The target is a DUF6933 domain-containing protein from Rhodanobacteraceae, possibly just one domain of it.

Target sequence: MMAAFRCTAKLLKAMKAVPVSDPQLPRNRLGEWTANLVRVSRIQLVIAVSEPTRFGVVLDAAPYVLMPERFQQMLFHALQYIGIPADAAVGEAEAMWPLELAASNSRSVLGTLNQFAEEVASAVYHGQACSARELTQRLSGTLVLSPKDIGSPADRVRERFGLPPIDWQARGQMQMPLGTLLH

The binder is a 90-residue minibinder, and its starting version cannot be placed on the target with confidence.

Starting sequence: MKAEELKKLLKEYLKEAEKQSKKPGDNVMFGVPAKDKDGNEQVFPISISKGTDKKGKVSDGKDFRINIDDLKEIAKDLSKEEIEKILDEL

Modelled complex:
């Protein structure tokens, strides 16, 4: 009933947290997550990336004691944004709870996280997004080309919920959540 | 959402959370339909957490905690103070 939320040493230090050494194997759809503390200009953010799908979310870093709850809430918003039905998104957020804090252990996932950190920094610098939710929505349309089997993290997430891929040609011209389009 | 509506909703959610949450740190999430600032219908999450130790869960002497920031999105006509009063009365 838990999923490992793997933190870099920098994030663990900021949280003043002691990681578990043998976290439980994941039973949720999106597997383990890897997270790092990222500074963009004067803003401290946490970027978290699902290991199997490379789907990313962005959180305000402080207050750190409430960061796990912010992750749960942002995951729900992000899943809804890519068209996961609300009941399924609640189920995934609850299946990860409580988060089991562990040390990061994958250079490949950290590589994806670093790509996302650069894209987040660029979006903030150019005034294209300013909130954690806007940044999370922006990452949902970002391609991941390494590893080669990802492509669209949003589509990998949708596969794990039994949904077809997004029609990116139609949607790429719109910034609205899928739920809004069904309105 | 009006204050009376919110209070009634939260009482119902607390009853359900009490049924599902057995130990400190347990958490139940509810999806609440509401309109965003632009008038579009969306589903907003509300998490209800069972009281925990002193590691940053706000208990205020109650068994359960609700994140006030989540409530602002579904009850945009209410001030923070009005929401806090509702939470105190539950």
């Amino acid at each position: 009933m838990m999923a490992a939320f793997r933190c870099t040493a920098k994030l663990l230090k900021a949280m003043k947290a002691v990681p578990v050494s043998d976290p439980q194997l994941p039973r949720n759809r999106l597997g383990e997550w890897t997270a790092n503390l990222v500074r963009v200009s004067r803003i401290q953010l946490v970027i978290a990336v699902s290991e199997p799908t490379r789907f990313g979310v962005v959180l305000d870093a402080a207050p750190y004691v409430l960061m796990p709850e912010r992750f749960q809430q942002m995951l729900f918003h992000a899943l809804q944004y890519i068209g996961i039905p609300a009941d399924a998104a609640v189920g995934e957020a609850e299946a990860m709870w409580p988060l089991e804090l562990a040390a990061s252990n994958s250079r490949s996932v950290l590589g994806t996280l670093n790509q996302f950190a650069e894209e987040v920094a660029s979006a903030v610098y150019h005034g294209q997004a300013c909130s954690a939710r806007e940044l999370t929505q922006r990452l949902s349309g970002t391609l991941v080309l390494s590893p080669k089997d990802i492509g669209s993290p949003a589509d990998r997430v949708r596969e794990r919920f039994g949904l077809p891929p997004i029609d990116w040609q139609a949607r790429g011209q719109m910034q609205m959540p899928l739920g809004t389009l069904l309105h | 959402m009006k204050a009376e509506e919110l209070k009634k909703l939260l009482k119902e959610y607390l009853k359900e959370a009490e049924k599902q949450s057995k130990k400190p740190g347990d958490n139940v999430m509810f999806g609440v339909p509401a309109k965003d600032k632009d008038g579009n219908e969306q589903v907003f999450p509300i998490s209800i957490s069972k009281g925990t130790d002193k590691k940053g869960k706000v208990s205020d002497g109650k068994d359960f905690r609700i994140n006030i920031d989540d409530l602002k999105e579904i009850a945009k006509d209410l001030s923070k103070e009005e929401i806090e009063k509702i939470l105190d009365e539950l």

The site on the target is mostly helical. It mixes hydrophobic residues (including L66, F76, A86 and V90) with polar ones (Q72, Q73, H77 and Q80) and charged ones (E69, E94 and R133), while a loop supplies W97.

All structures and binding effects described here come from computation, not measurement. Each step mutates the best binder so far, called the reference, and is compared with it.

## Step 1: Position 73

What does E73->Y do in a binder loop?

Prediction: Predicted affinity increases greatly, and this variant becomes the reference. The binder now has a well-defined pose, although Y73 only grazes target R133. So slight a contact does not explain the size of the gain.

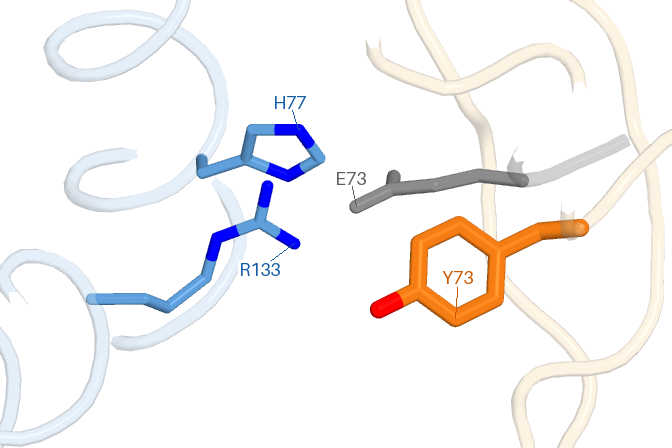
Binder E73->Y near target H77 and R133, with the old side chain gray, the new one orange and target residues blue. The close-ups each come from a single predicted structure, whose polar contacts are dashed; the discussion ignores those that don't recur across predictions.

## Step 2: Positions 43, 47 and 73

What if V43->N and S47->N, in the second strand, accompany the reversal Y73->E?

Prediction: The variant is predicted to bind far more weakly. Binder N43 and N47 form hydrogen bonds to target Q80 and E69, respectively. However, binder N67 loses its hold on E69, binder R65 leaves target L66, and binder D70 nears the like-charged E69. Undoing step 1 probably contributes, and the reference stays.

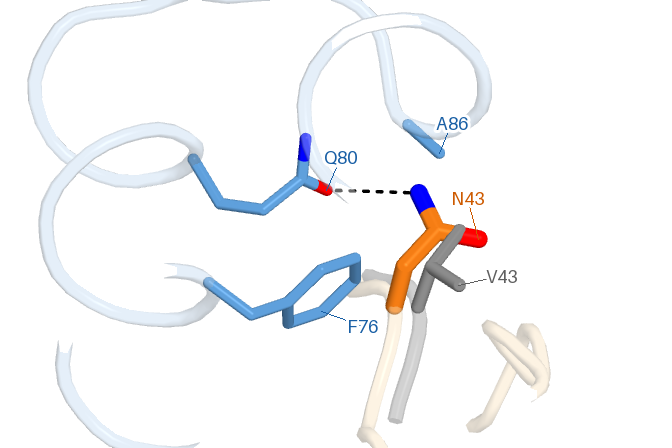
Binder V43->N with target F76, Q80 and A86.

## Step 3: Positions 55, 65 and 70

How do the loop mutations K55->F and D70->L fare with R65->D in the third strand?

Prediction: Predicted affinity decreases sharply, and no reliable pose remains. In the reference, K55 makes little contact, but binder R65 and D70 form salt bridges with target E69 and R133. Removing both bridges and setting an acid opposite E69 plausibly spoils the charge pairing.

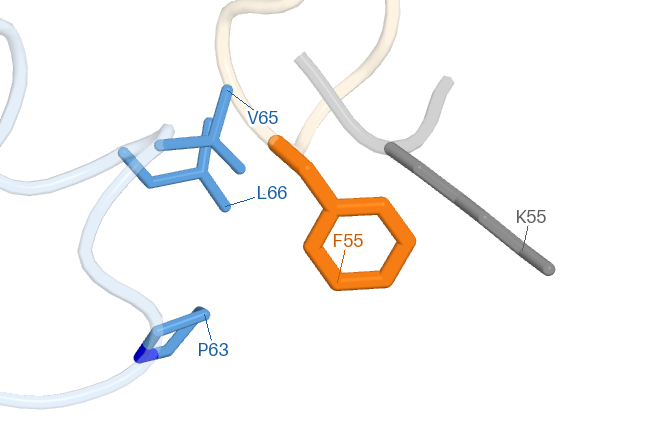
Binder K55->F, overlaid on the reference pose, with target P63, V65 and L66.

## Step 4: Position 47

What does S47->N do by itself?

Prediction: This binder is predicted to bind much more weakly. S47 only skims target E69, Q72 and Q73, yet with asparagine the pose becomes uncertain. Those light contacts offer no clear explanation, but the mutation may also have contributed to the loss in step 2.

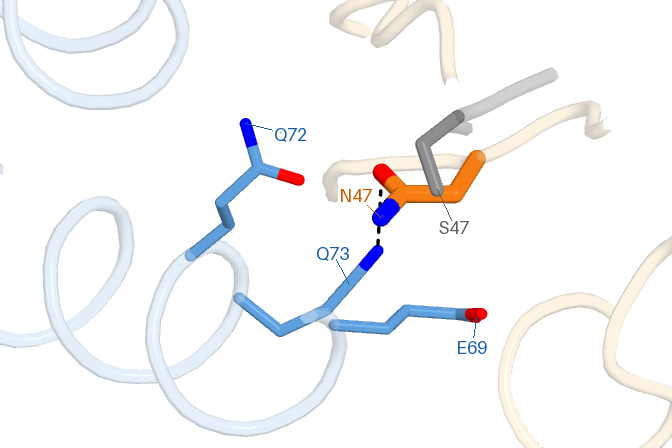
Binder S47->N beside target E69, Q72 and Q73.

## Step 5: Positions 31 and 73

What comes of pairing G31->P, in the first strand, with Y73->E?

Prediction: A large decrease in predicted affinity follows. Binder P31 rests against target V90, which glycine hardly reaches, and binder E73 forms a salt bridge with target R133. As in step 2, though, binder R65 and N67 lose contacts with target L66 and E69. The shared Y73->E is the likelier cause, so a new salt bridge need not mean a better design.

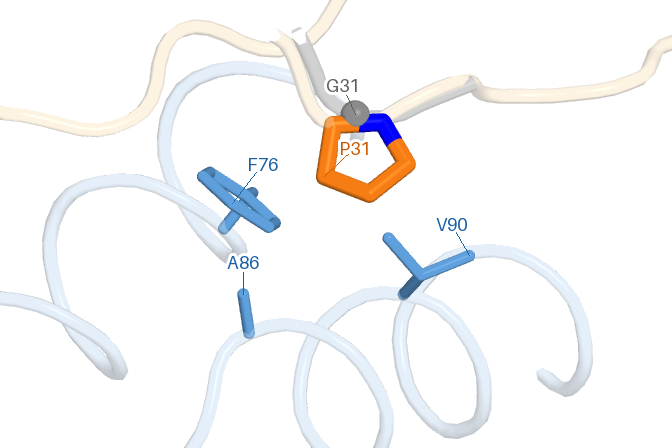
Binder G31->P with target F76, A86 and V90.

## Step 6: Position 67

How does the binder respond to N67->G in a loop?

Prediction: It is predicted to bind far more weakly. Binder N67 packs against target E69 and Q73 and hydrogen-bonds to both, whereas glycine scarcely meets either. Losing these contacts probably explains the drop, perhaps along with a more flexible loop.

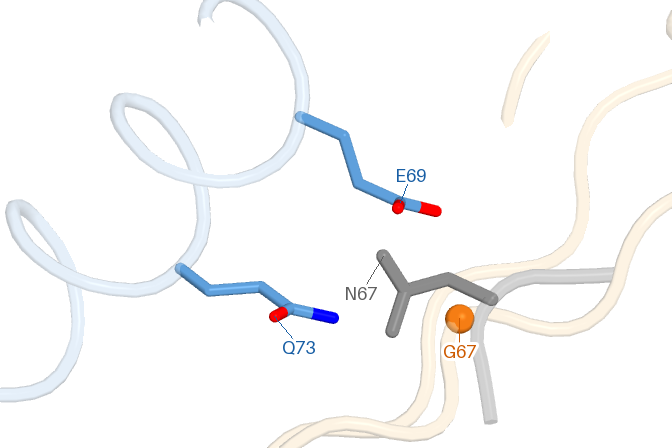
Binder N67->G opposite target E69 and Q73.

## Step 7: Positions 29 and 65

What happens with M29->Y in the first strand and R65->M in the third?

Prediction: Predicted affinity decreases steeply, and the binder's placement is unclear. Binder M29 normally nestles among target Q72, Q73, F76, V90, A93 and E94, where a rigid tyrosine ring may not fit. Methionine at 65 also cannot keep the salt bridge to target E69. Either change could be responsible.

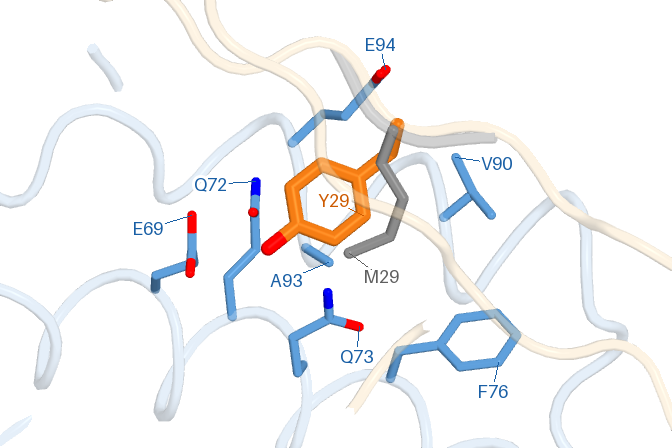
Binder M29->Y, overlaid on the reference pose, with target residues including Q72, F76, V90 and E94.

## Step 8: Positions 28, 45 and 56

What is the effect of V28->K and P45->M in the strands, plus G56->W in a loop?

Prediction: Much weaker binding is predicted, with no dependable pose. Binder V28 and G56 make only glancing contacts, while P45 sits against target Q73, F76 and H77. Replacing that compact ring is a natural suspect, although the three mutations are not separated here.

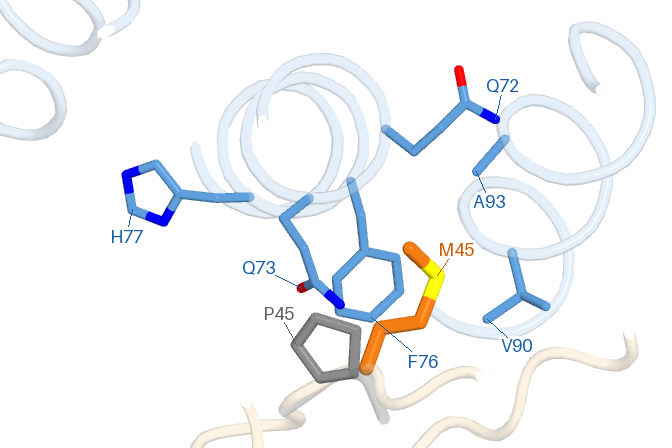
Binder P45->M with target residues including Q73, F76 and H77.

## Step 9: Position 45

What about P45->F alone?

Prediction: Predicted affinity decreases greatly. The contacts of binder P45 with target Q73, F76 and H77 give way to an unresolved pose. Hydrophobicity alone seems insufficient here, and the position probably needs proline's small size or its backbone constraint.

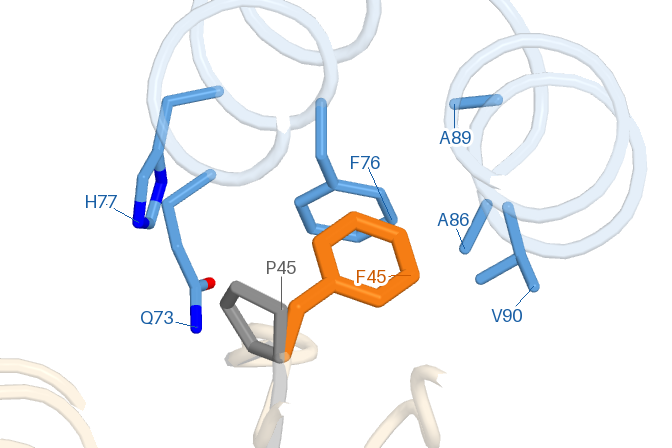
Binder P45->F, overlaid on the reference pose, with target residues including Q73, F76 and H77.

## Step 10: Positions 26, 31 and 43

How do the strand mutations D26->V, G31->P and V43->N work together?

Prediction: The variant is predicted to bind more tightly, and all three mutations enter the reference. Binder P31 now covers target F76, A86 and V90, a nonpolar patch that glycine leaves nearly untouched. N43 gives up valine's contact with A86, but keeps F76 and the backbone hydrogen bond to target Q80, adding a side-chain bond to it. Position 26 still only brushes target W97. The added packing and hydrogen bond are plausible reasons, though neither is isolated.

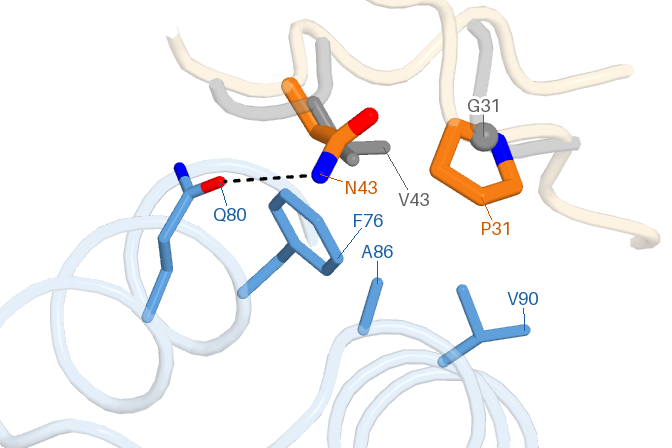
Binder V43->N and G31->P with target F76, Q80, A86 and V90.

## Step 11: Positions 56, 65 and 67

What follows from G56->Y, R65->A and N67->E, in and around the third strand?

Prediction: The design is predicted to bind much more weakly and has no settled pose. G56 is peripheral, but binder R65 and N67 both hold target E69 in the reference. Alanine removes the salt bridge and glutamate brings in a like charge, so attraction may turn into repulsion.

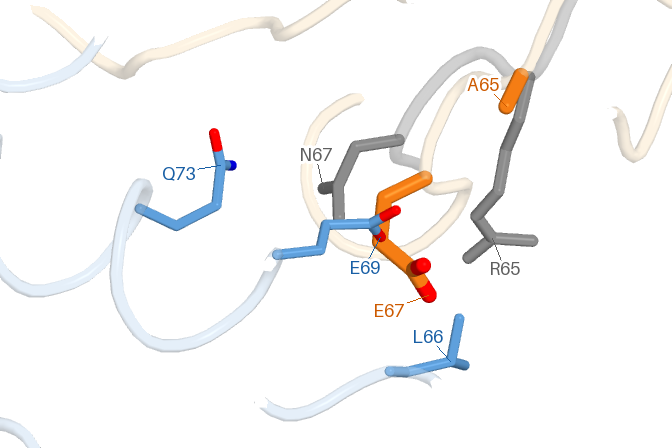
Binder N67->E and R65->A, overlaid on the reference pose, with target L66, E69 and Q73.

## Step 12: Positions 27, 29 and 47

What if the first two strands receive N27->I, M29->S and S47->L?

Prediction: Predicted affinity decreases sharply, and the binder adopts a different pose. I27 lacks asparagine's hydrogen bond to target Q72, and of methionine's broad contacts S29 retains only target F76. L47 leans on target Q73, F76 and H77, but this apparently does not compensate.

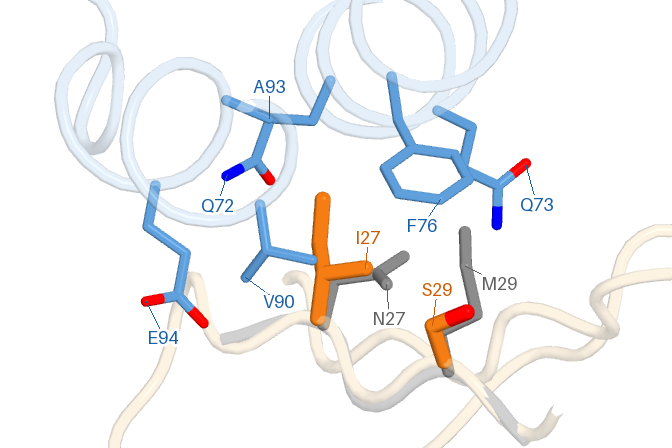
Binder M29->S and N27->I, with the reference overlaid on the variant's pose, near target Q72, F76, V90 and E94.

## Step 13: Positions 43 and 45

How do N43->H and P45->K fare in the second strand?

Prediction: Far weaker binding is expected, and the complex cannot be modelled confidently. In the reference, binder N43 hydrogen-bonds to target Q80 and P45 fits against target Q73, F76 and H77. A long, charged lysine probably suits that spot poorly, in line with the other replacements of P45. Histidine's share is unknown.

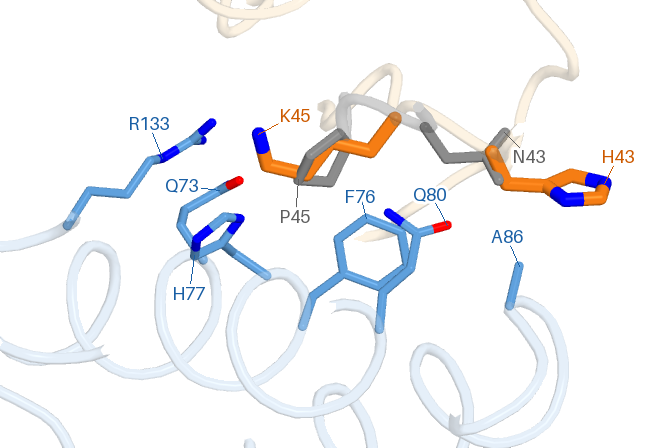
Binder P45->K and N43->H with target residues including Q73, F76, H77 and Q80.

## Step 14: Positions 27, 44 and 55

What do N27->D and F44->N in the strands do alongside K55->Q in a loop?

Prediction: They greatly decrease predicted affinity and leave the pose in doubt. In the reference, binder N27 contacts target Q72 and W97, F44 lies against target H77, and K55 is marginal. Losing the aromatic ring or adding a negative charge beside W97 could each be costly.

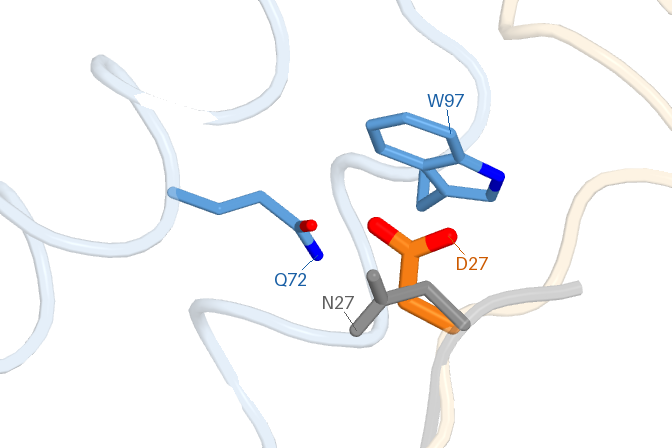
Binder N27->D, overlaid on the reference pose, with target Q72 and W97.

## Step 15: Positions 20 and 27

What results from Q20->R in the first helix and N27->S in the first strand?

Prediction: Predicted affinity increases, and both mutations are carried forward. Binder Q20 has no consistent partner on the target, whereas R20 forms a salt bridge with target E94. The smaller S27 keeps the hydrogen bond to target Q72 and the packing against W97, which binder S49 now joins. Binder M29 also regains a contact with target Q73 that was lost in step 10. The new charge pair, a closer fit or both may account for the gain.

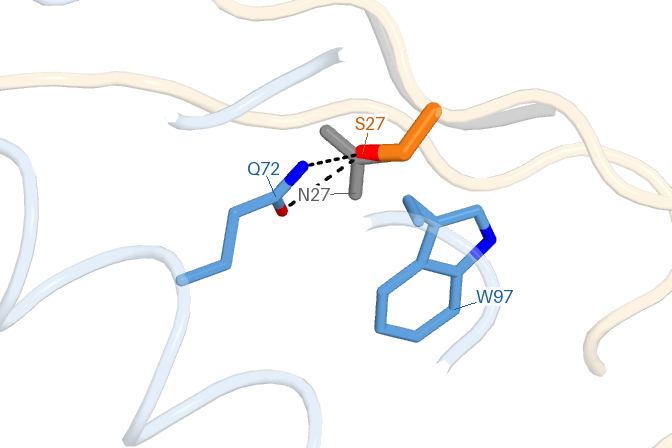
Binder N27->S beside target Q72 and W97.

## Step 16: Positions 29, 40 and 43

How does the binder take M29->K, N40->L and N43->Y in its first two strands?

Prediction: It is predicted to bind far more weakly, with no trustworthy pose, so the reference stands. N40 has no lasting contact to lose. Lysine at 29 would probably bury a charge near target F76, V90 and A93, and tyrosine at 43 may be too large to reproduce asparagine's bond to target Q80.

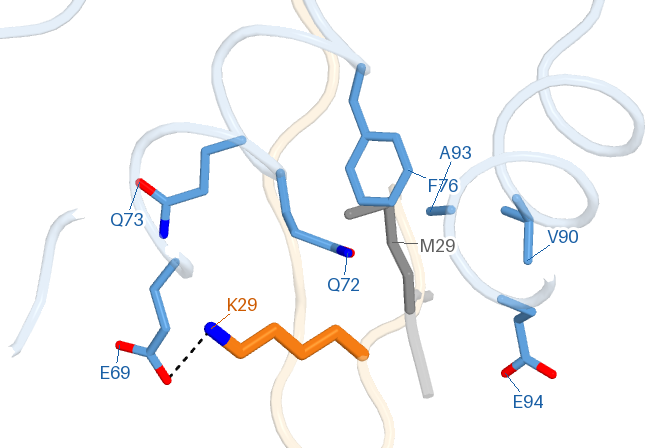
Binder M29->K with target residues including F76, V90, A93 and E94.

## What does this target want from a binder?

The best design overall is that of step 15, which is predicted to bind far more tightly than the start. It carries Q20->R, D26->V, N27->S, G31->P, V43->N and E73->Y.

Final sequence: MKAEELKKLLKEYLKEAEKRSKKPGVSVMFPVPAKDKDGNEQNFPISISKGTDKKGKVSDGKDFRINIDDLKYIAKDLSKEEIEKILDEL

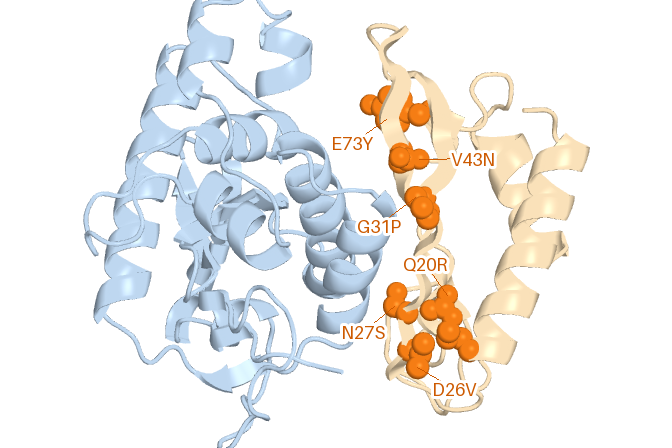
The whole final complex, with the target pale blue, the binder pale orange and side chains that differ from the start as orange spheres.

The predictions favor a nonpolar center built from the binder's strands, with flexible M29 and compact P31 and P45 around target F76, and aromatic F44 against target H77. Around it they favor modest, neutral hydrogen-bonding side chains: binder S27 for target Q72, N43 for Q80, S47 for Q73, and N67 for E69 and Q73.

Opposite charges complete the interface, pairing binder R20, R65 and D70 with target E94, E69 and R133, respectively. Tyrosine is strongly preferred to glutamate at binder position 73, though its own contacts do not show why.

The clearest changes to avoid, each tested alone, are a bulky ring at binder position 45, asparagine at 47 and glycine at 67. The combined mutations also argue, less directly, against replacing M29, removing R65 or adding acids opposite target E69.